Side-chain swaps in a minibinder against a cyanobacterial HEPN domain protein

The binder covers a mostly helical surface of a HEPN domain-containing protein from Cyanophyceae. Alanines, a tryptophan and an arginine lie among several acidic side chains, with an acidic loop alongside. All structures and effects described here come from calculation, and none from experiment.

Target sequence, possibly one domain of the full protein: MNDLSEARSLLNAANRDLRAMSGMTDSQVFADEIFGFHGQQTAEKALKAWISALGEVFPFTHDVAALLRIIEAKGYDVSSFWELAAFNDFAVRLRYAELENDVEPLDREQSIAMAQAIYQHVDNFISGQVSS

Starting binder, 94 residues: SPVDAQIAANGRFLAAASILINYSTDIGALKTLLGQTRILKKTAKRLIREARDREQATTGAEHEAARNQKSAFRAQWYQSDHDIKELEEIIRNN

The predicted pose of the binder on its target:
């Protein structure tokens, strides 16, 4: 199906961003914003791959929460992935974040784990679609 | 645990909220949901802080549990934040 070809292309691009952010564990070398940018790109591309694999047309947006809502509206459980929306905050809202009275440093290991989790989930989903 | 029960209760609320947001045309019900979702967002912020404090104060299995609980409440905060934006837009347009 043509949508599975697009889905795999997007997921491969997400994997390149995932590999990039996975190499940016040193916060003295890589600012939170550049680390978060690649996390955001991983999440955005993985979710767009999921939408494409569903046979839907994804919107032109960087808003991770909006992409999650689209998938949820198709009947899929995305409840464990809502934290991915934090990646949208790094360029702007990390400096003004509503969650901080005491700024918690960006947890790069947890962020990589979240990005890996959505990548793997979508990879599993696409693989299951090919088999059917 | 009482904390895990709270995660589950919040999850049930958010699942029901998603159904109403996606399918309901009852503006009065959506206005009520907006108020309830704002309360949940504030509660999730507090629960995130409490989980972070437990994470910082503990080691081993308790540390890992607190970290996972913090992550779960953060997910709920982000979902409720998005739901509030969607509800405000729906209500504004009706």
């Amino acid at each position: 199906m043509n949508d599975l070809s697009e889905a795999r292309s997007l997921l491969n691009a997400a994997n390149r961003d995932l590999r990039a952010m996975s190499g940016m564990t040193d916060s003295q070398v890589f600012a939170d914003e550049i680390f978060g940018f690649h996390g955001q790109q991983t999440a955005e591309k993985a979710l767009k791959a999921w939408i494409s694999a569903l046979g839907e047309v994804f919107p032109f947006t960087h808003d991770v929460a909006a992409l999650l809502r689209i998938i949820e509206a198709k009947g899929y459980d995305v409840s464990s992935f809502w934290e991915l929306a934090a990646f949208n905050d790094f360029a702007v809202r990390l400096r003004y974040a509503e969650l901080e009275n005491d700024v918690e440093p960006l947890d790069r290991e947890q962020s990589i784990a979240m990005a890996q989790a959505i990548y793997q989930h979508v990879d599993n989903f696409i693989s299951g679609q090919v088999s059917s | 645990s009482p904390v895990d029960a709270q995660i589950a209760a919040n999850g049930r609320f958010l699942a029901a909220a998603s159904i109403l947001i996606n399918y309901s045309t009852d503006i009065g019900a959506l206005k009520t949901l907006l108020g309830q979702t704002r309360i949940l967002k504030k509660t999730a912020k507090r629960l995130i802080r409490e989980a972070r404090d437990r994470e910082q104060a503990t080691t081993g299995a308790e540390h890992e549990a607190a970290r996972n609980q913090k992550s779960a409440f953060r997910a709920q905060w982000y979902q409720s934040d998005h739901d509030i934006k969607e509800l405000e837009e729906i209500i504004r347009n009706n």

The binder presents mainly its third helix, with additional contacts from the first two. Each mutant is built on the baseline, meaning the best design so far, and compared with it. Swaps come in pairs, so an outcome belongs to the pair.

S18D/Y78M underperforms the starting design by a wide margin in silico. In the baseline, binder Ser18 on helix 1 hydrogen-bonds to target Arg69 and Glu72. Binder Tyr78 on helix 3 rests against target Ala85, Ala86 and Leu99 and hydrogen-bonds to Asp89. The mutant cannot be placed reliably, but aspartate might repel Glu72, and methionine lacks both the ring and the hydroxyl of tyrosine.

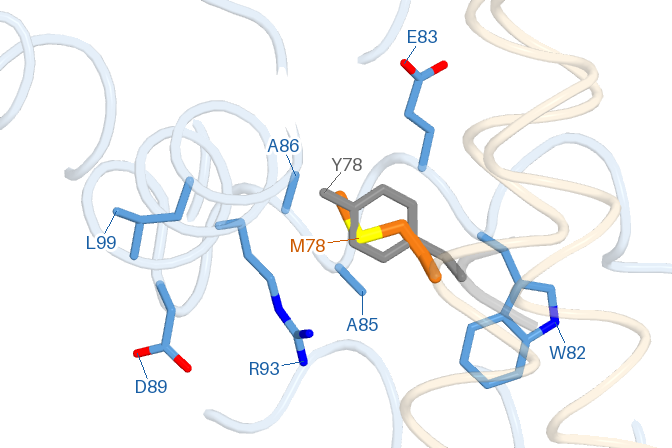
Y78M near target Ala85, Ala86, Asp89 and Leu99, with the old side chain in gray, the new one in orange and target residues in blue. The close-ups each come from a single predicted structure, whose polar contacts are dashed; some don't hold up in repeat predictions, and the text doesn't count them.

For R67Q/Q79Y, predicted binding is greatly reduced. On helix 3, binder Arg67 only grazes target Gln110, whereas binder Gln79 hydrogen-bonds to target Glu72 and Trp82 and lies against the latter. No dependable complex emerges. A rigid tyrosine may fit poorly where the slimmer amide sat.

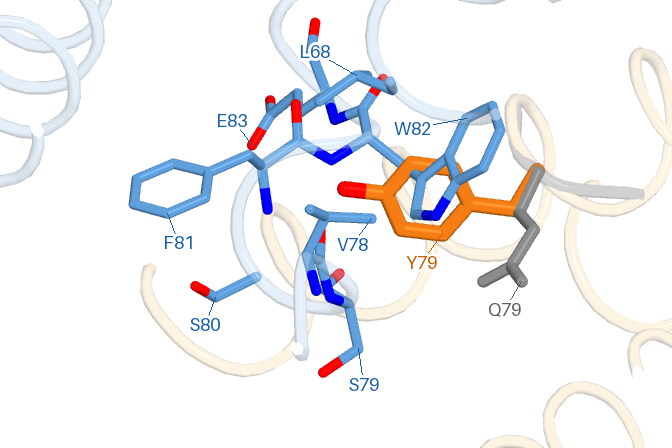
Q79Y overlaid on the baseline pose, near target Leu68, Ser79 and Trp82.

R52K/S71N is strongly disfavored by the calculation. On binder helix 2, lysine keeps the packing and salt bridge of Arg52 with target Glu104 but loses the hydrogen bond to the backbone of Asp102. On helix 3, Ser71 bonds to target Glu83, while asparagine turns to Gln110. Binder Lys70 also loses its salt bridge to target Glu104, and binder Glu86 its packing against target Arg69. Extra contact of binder Tyr78 with target Trp82 and Glu83 apparently does not compensate.

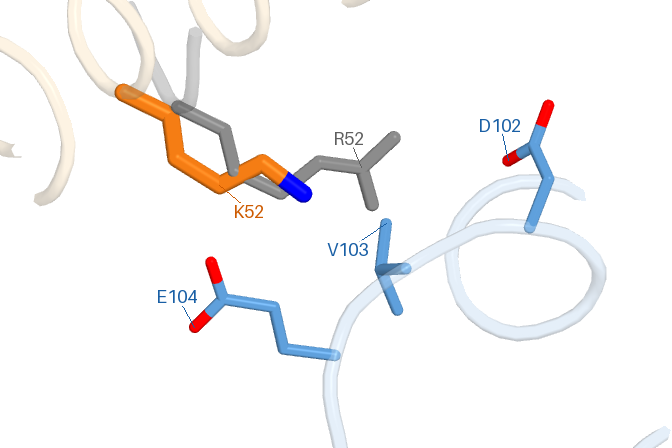
R52K beside target Asp102, Val103 and Glu104.

R52W/R74N is predicted to be highly damaging. Tryptophan at binder position 52 spreads over target Asp102, Val103 and Glu104 without the former polar bonds. On helix 3, asparagine still touches target Glu83, but a hydrogen bond replaces the salt bridge of Arg74. Binder Glu55 also comes close to the like-charged target Asp107. Removing positive charge from so acidic a surface plausibly explains the loss.

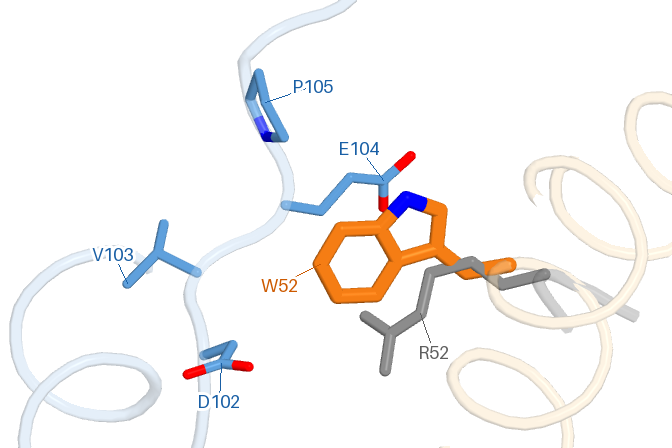
R52W against the target stretch from Asp102 to Pro105.

The calculation heavily disfavors A75Y/Y78W. Binder Ala75 sits against target Trp82 and Glu83, one helical turn from binder Tyr78. Both swaps add bulk to this face, and tryptophan removes the hydroxyl available to target Asp89. Crowding is a reasonable guess, although the mutant's placement is too uncertain to show it.

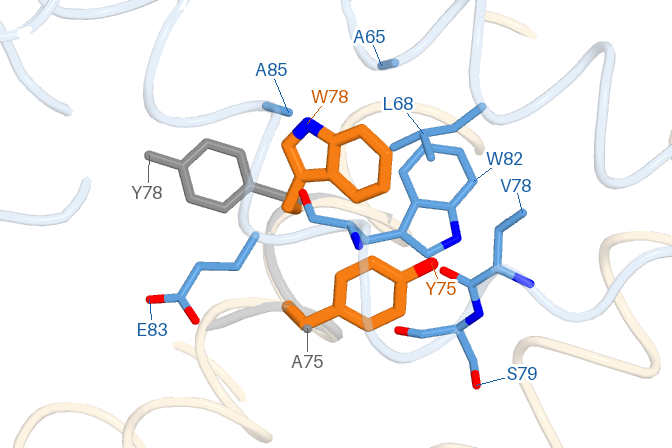
A75Y/Y78W overlaid on the baseline pose, near target Trp82, Glu83 and Ala85.

K41R/D81L underperforms in silico. Binder Lys41 on helix 2 forms a salt bridge with target Glu98, but arginine merely brushes Asn101, so keeping the charge does not keep the pairing. Binder position 81 makes no lasting target contact in either form. Packing is also lost between binder Arg52 and target Glu104, and between binder Trp77 and target Leu99, suggesting a looser fit along this edge.

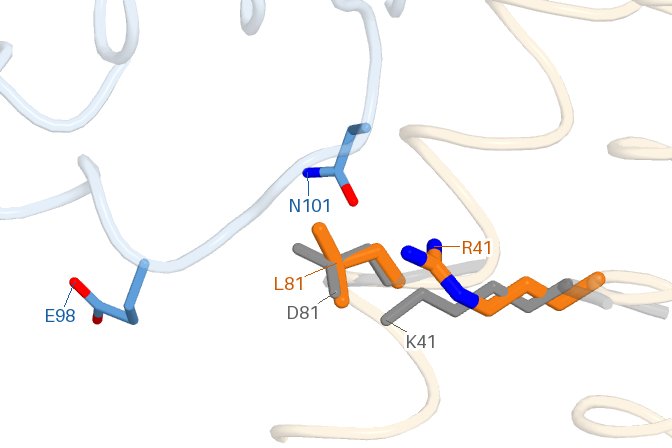
K41R/D81L, shown with target Glu98 and Asn101.

Predicted binding is reduced with Y23F/Q79L. Phenylalanine gives up the faint contact of binder Tyr23, on helix 1, with target Ala73. Leucine at binder position 79 still lies against target Trp82 but cannot make the glutamine's hydrogen bonds, and binder Glu86 stops packing against target Arg69. Hydrophobic contact alone may be insufficient at position 79.

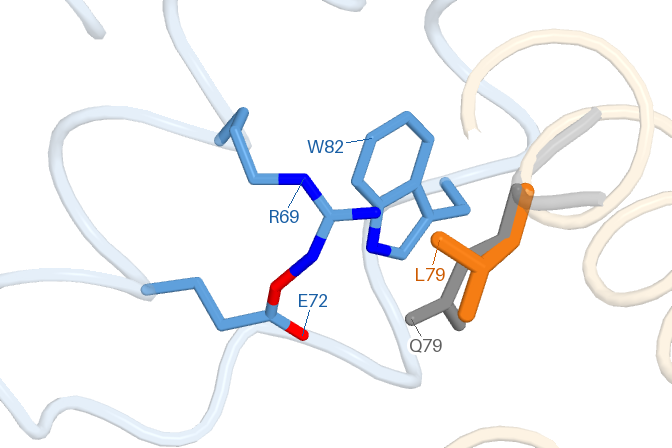
Q79L near target Arg69, Glu72 and Trp82.

H63G/A75G is predicted to be advantageous and becomes the baseline. Position 63 on binder helix 3 has no persistent target contact before or after. At position 75, removing the methyl group leaves only light contact with target Trp82 and Glu83. Glycine usually costs helix stability, but here it might let the helix settle more comfortably against the target. The contacts themselves do not explain the gain.

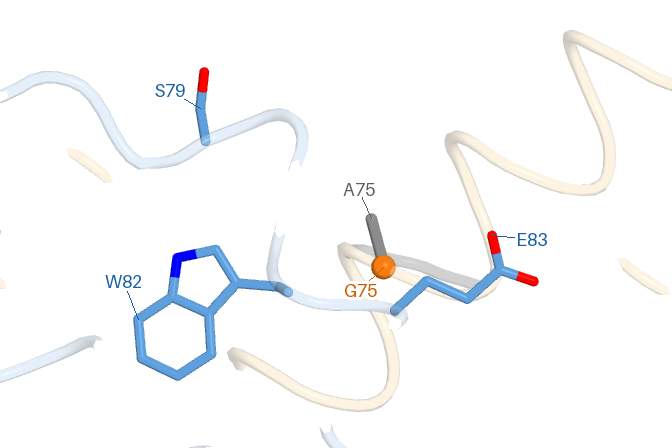
A75G facing target Ser79, Trp82 and Glu83.

Y78N/E86F falls far short of this new baseline in silico. Binder Tyr78 had covered target Ala85 and Ala86 while bonding to Asp89, and asparagine is probably too short to do both. Phenylalanine, further along helix 3, cannot reproduce the salt bridge between binder Glu86 and target Arg69. The modelled arrangement is unreliable, so new contacts cannot be assigned.

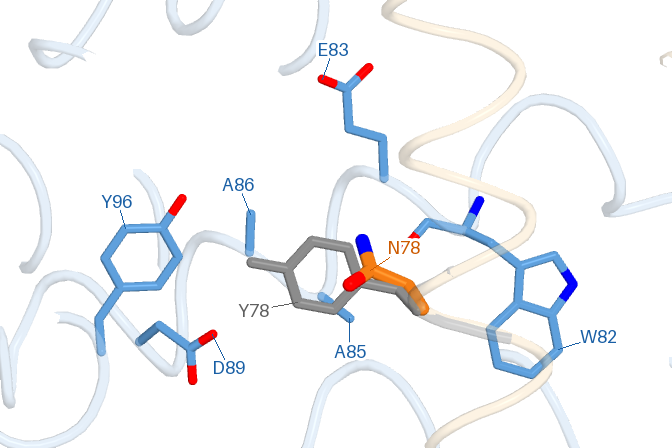
Y78N overlaid on the baseline pose, near target Ala85, Ala86 and Asp89.

With S18Y/R74H, predicted binding drops sharply. A large ring replaces the small binder Ser18, which bonds to target Glu72 in this baseline. Histidine is shorter than binder Arg74 and mostly uncharged, making it a doubtful partner for target Glu83. Either swap could contribute, and the calculation finds no convincing complex.

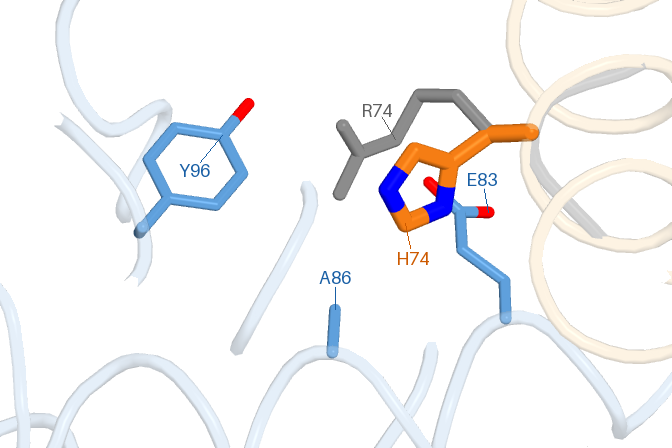
R74H overlaid on the baseline pose, near target Glu83, Ala86 and Tyr96.

I21Q/Y78H is predicted to be severely damaging. Glutamine loses the marginal contact of binder Ile21, on helix 1, with target Arg69. Histidine at binder position 78 still covers target Ala85 and Ala86 but makes no hydrogen bond to Asp89. This suggests that a ring alone may not replace the reach and hydroxyl of tyrosine.

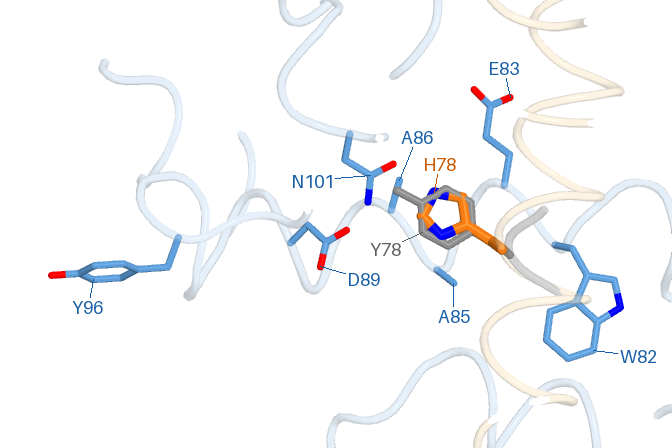
Y78H beside target Ala85, Ala86 and Asp89.

G75A/H82E is disfavored by a large margin in the calculation. The restored binder Ala75 lightly touches target Ser79, Trp82 and Glu83. Binder His82 on helix 3 had rested on target Ala65, Ala66 and Trp82, whereas glutamate loses Ala66, and the binder as a whole shifts. A carboxylate is probably ill suited to this nonpolar patch, though the returning methyl group may also matter.

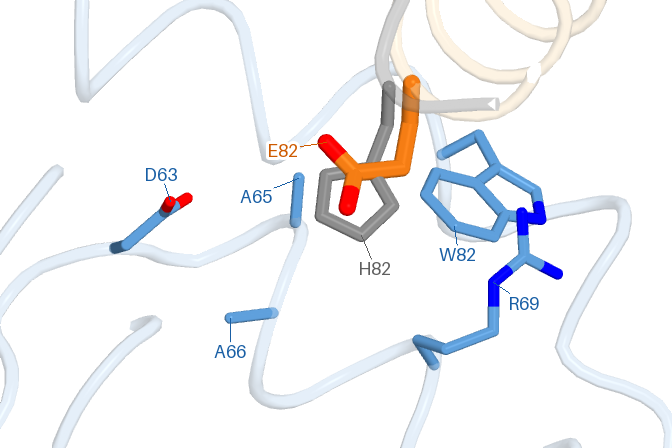
H82E among target Ala65, Ala66, Arg69 and Trp82.

S71H/R74A greatly underperforms in silico. Binder Ser71 and Arg74 both engage target Glu83, through a hydrogen bond and a salt bridge respectively. Alanine cannot supply the charge, and histidine is much bulkier than serine. Losing this shared hold may be why the mutant has no well-defined position on the target.

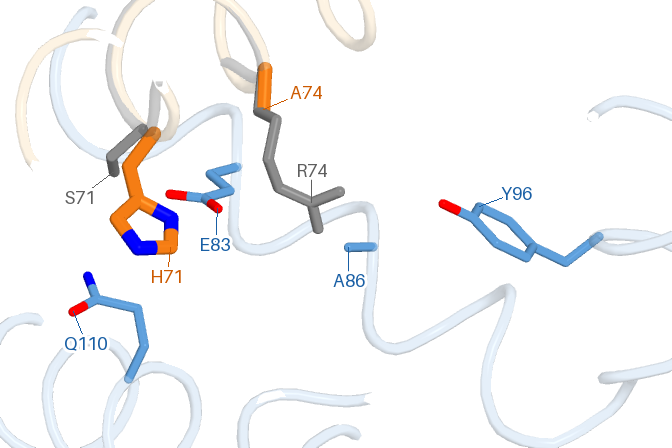
S71H/R74A overlaid on the baseline pose, near target Glu83 and Gln110.

Predicted binding is also much reduced for N22D/S71T. Binder position 22 on helix 1 only skims target Arg69 and Ala73 in either form, so the new charge gains no salt bridge. Thr71 keeps a hydroxyl but loses the bond to target Glu83, perhaps because branching alters its orientation. A new hydrogen bond from binder Gln79 to target Glu72 does not rescue the pair.

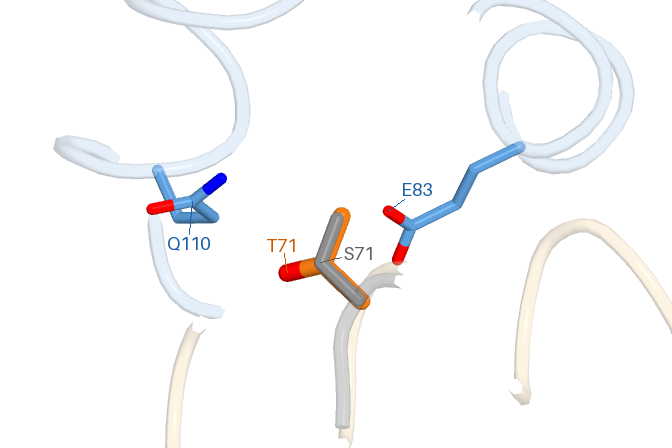
S71T near target Glu83 and Gln110.

The calculation strongly disfavors R67V/Y78R. In the current baseline, binder Arg67 forms a salt bridge with target Asp107 and a hydrogen bond with Gln110, neither possible for valine. Arginine at binder position 78 could in principle pair with target Asp89, but offers no aromatic ring to the neighboring alanines. No trustworthy binding geometry is obtained.

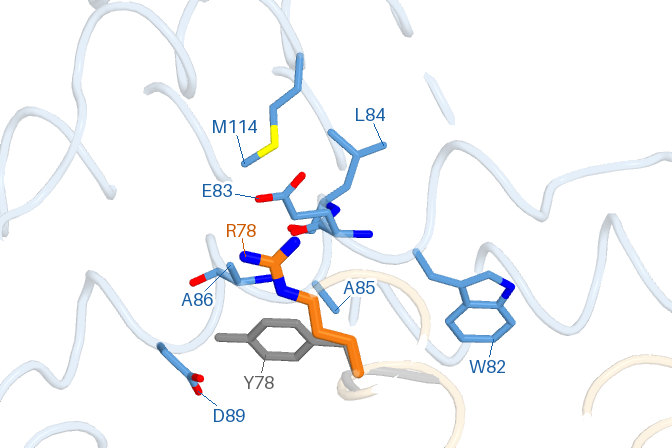
Y78R overlaid on the baseline pose, near target Ala85, Ala86 and Asp89.

R49E/D83I is predicted to be tolerated, with essentially no change, and is not carried forward. Binder Arg49 on helix 2 loses its salt bridge to target Asp102, and binder Asp83 on helix 3 loses its bridge to target Arg69. Neither replacement makes steady contact. Meanwhile, binder Asn22 gains a hydrogen bond to target Arg69, and binder Lys70 and Arg74 settle against target Glu104. The lost bridges may be dispensable, or offset by these adjustments.

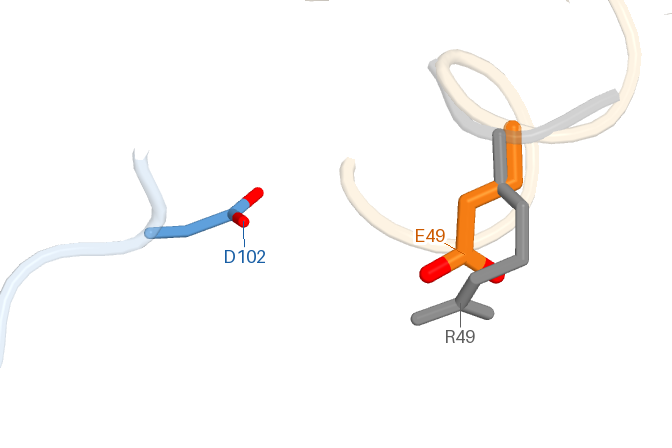
R49E, shown with target Asp102.

K45N/D83Y outperforms the baseline in silico and is kept. Asparagine drops the slight contact of binder Lys45, on helix 2, with target Leu99. Binder Tyr83 trades the salt bridge to target Arg69 for packing against target Glu72 and Trp82 and a hydrogen bond to Glu72. Binder Asn22 now bonds to target Arg69, and binder Gln79 switches its hydrogen bond from target Trp82 to Glu72. Tyrosine plausibly suits this site by combining a broad ring with a hydrogen-bond donor, which the earlier isoleucine lacked, although its effect is not separated from K45N.

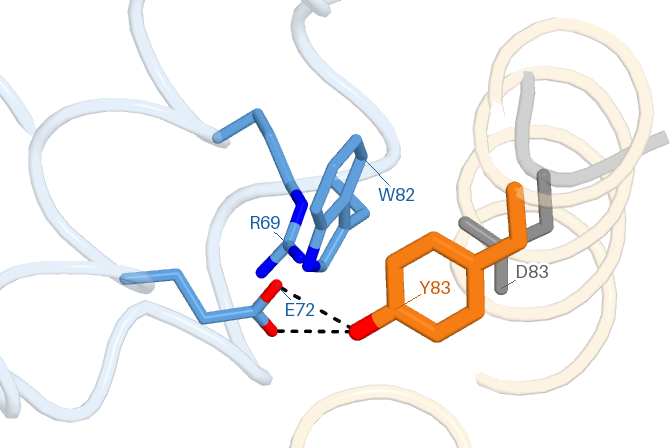
D83Y beside target Arg69, Glu72 and Trp82.

The best design overall carries K45N/H63G/A75G/D83Y. Its modelled interface is confident, and its predicted binding is greatly improved over the start.

Final binder sequence: SPVDAQIAANGRFLAAASILINYSTDIGALKTLLGQTRILKKTANRLIREARDREQATTGAEGEAARNQKSAFRGQWYQSDHYIKELEEIIRNN

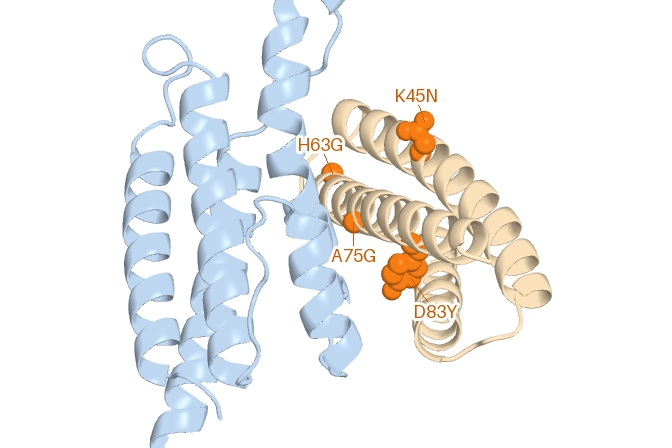
The final complex, with the target in pale blue, the binder in pale orange and side chains differing from the start as orange spheres.

The predictions favor a binder whose third helix combines aromatic packing with well-placed hydrogen bonds. Binder Tyr78 covers target Ala85 and Ala86 and reaches Asp89, His82 lies over the target's Ala65, Ala66 and Trp82, and Gln79 and Tyr83 each touch target Trp82 while bonding to Glu72. Binder position 75 is best kept very small. Around this center, the calculations favor binder Ser71 and Arg74 facing target Glu83, and binder Arg52 facing target Glu104. Target Arg69 is met by the small polar Ser18 and Asn22 and the acidic Glu86 of the binder.

On the same evidence, the changes to avoid on the binder are replacing Tyr78 or either of those arginines, enlarging Ser18 or Ser71, removing the amide at position 79, and placing an acid at position 82. Even conservative swaps appear in disfavored mutants. Because every swap comes with a partner, these position-by-position preferences remain inferences.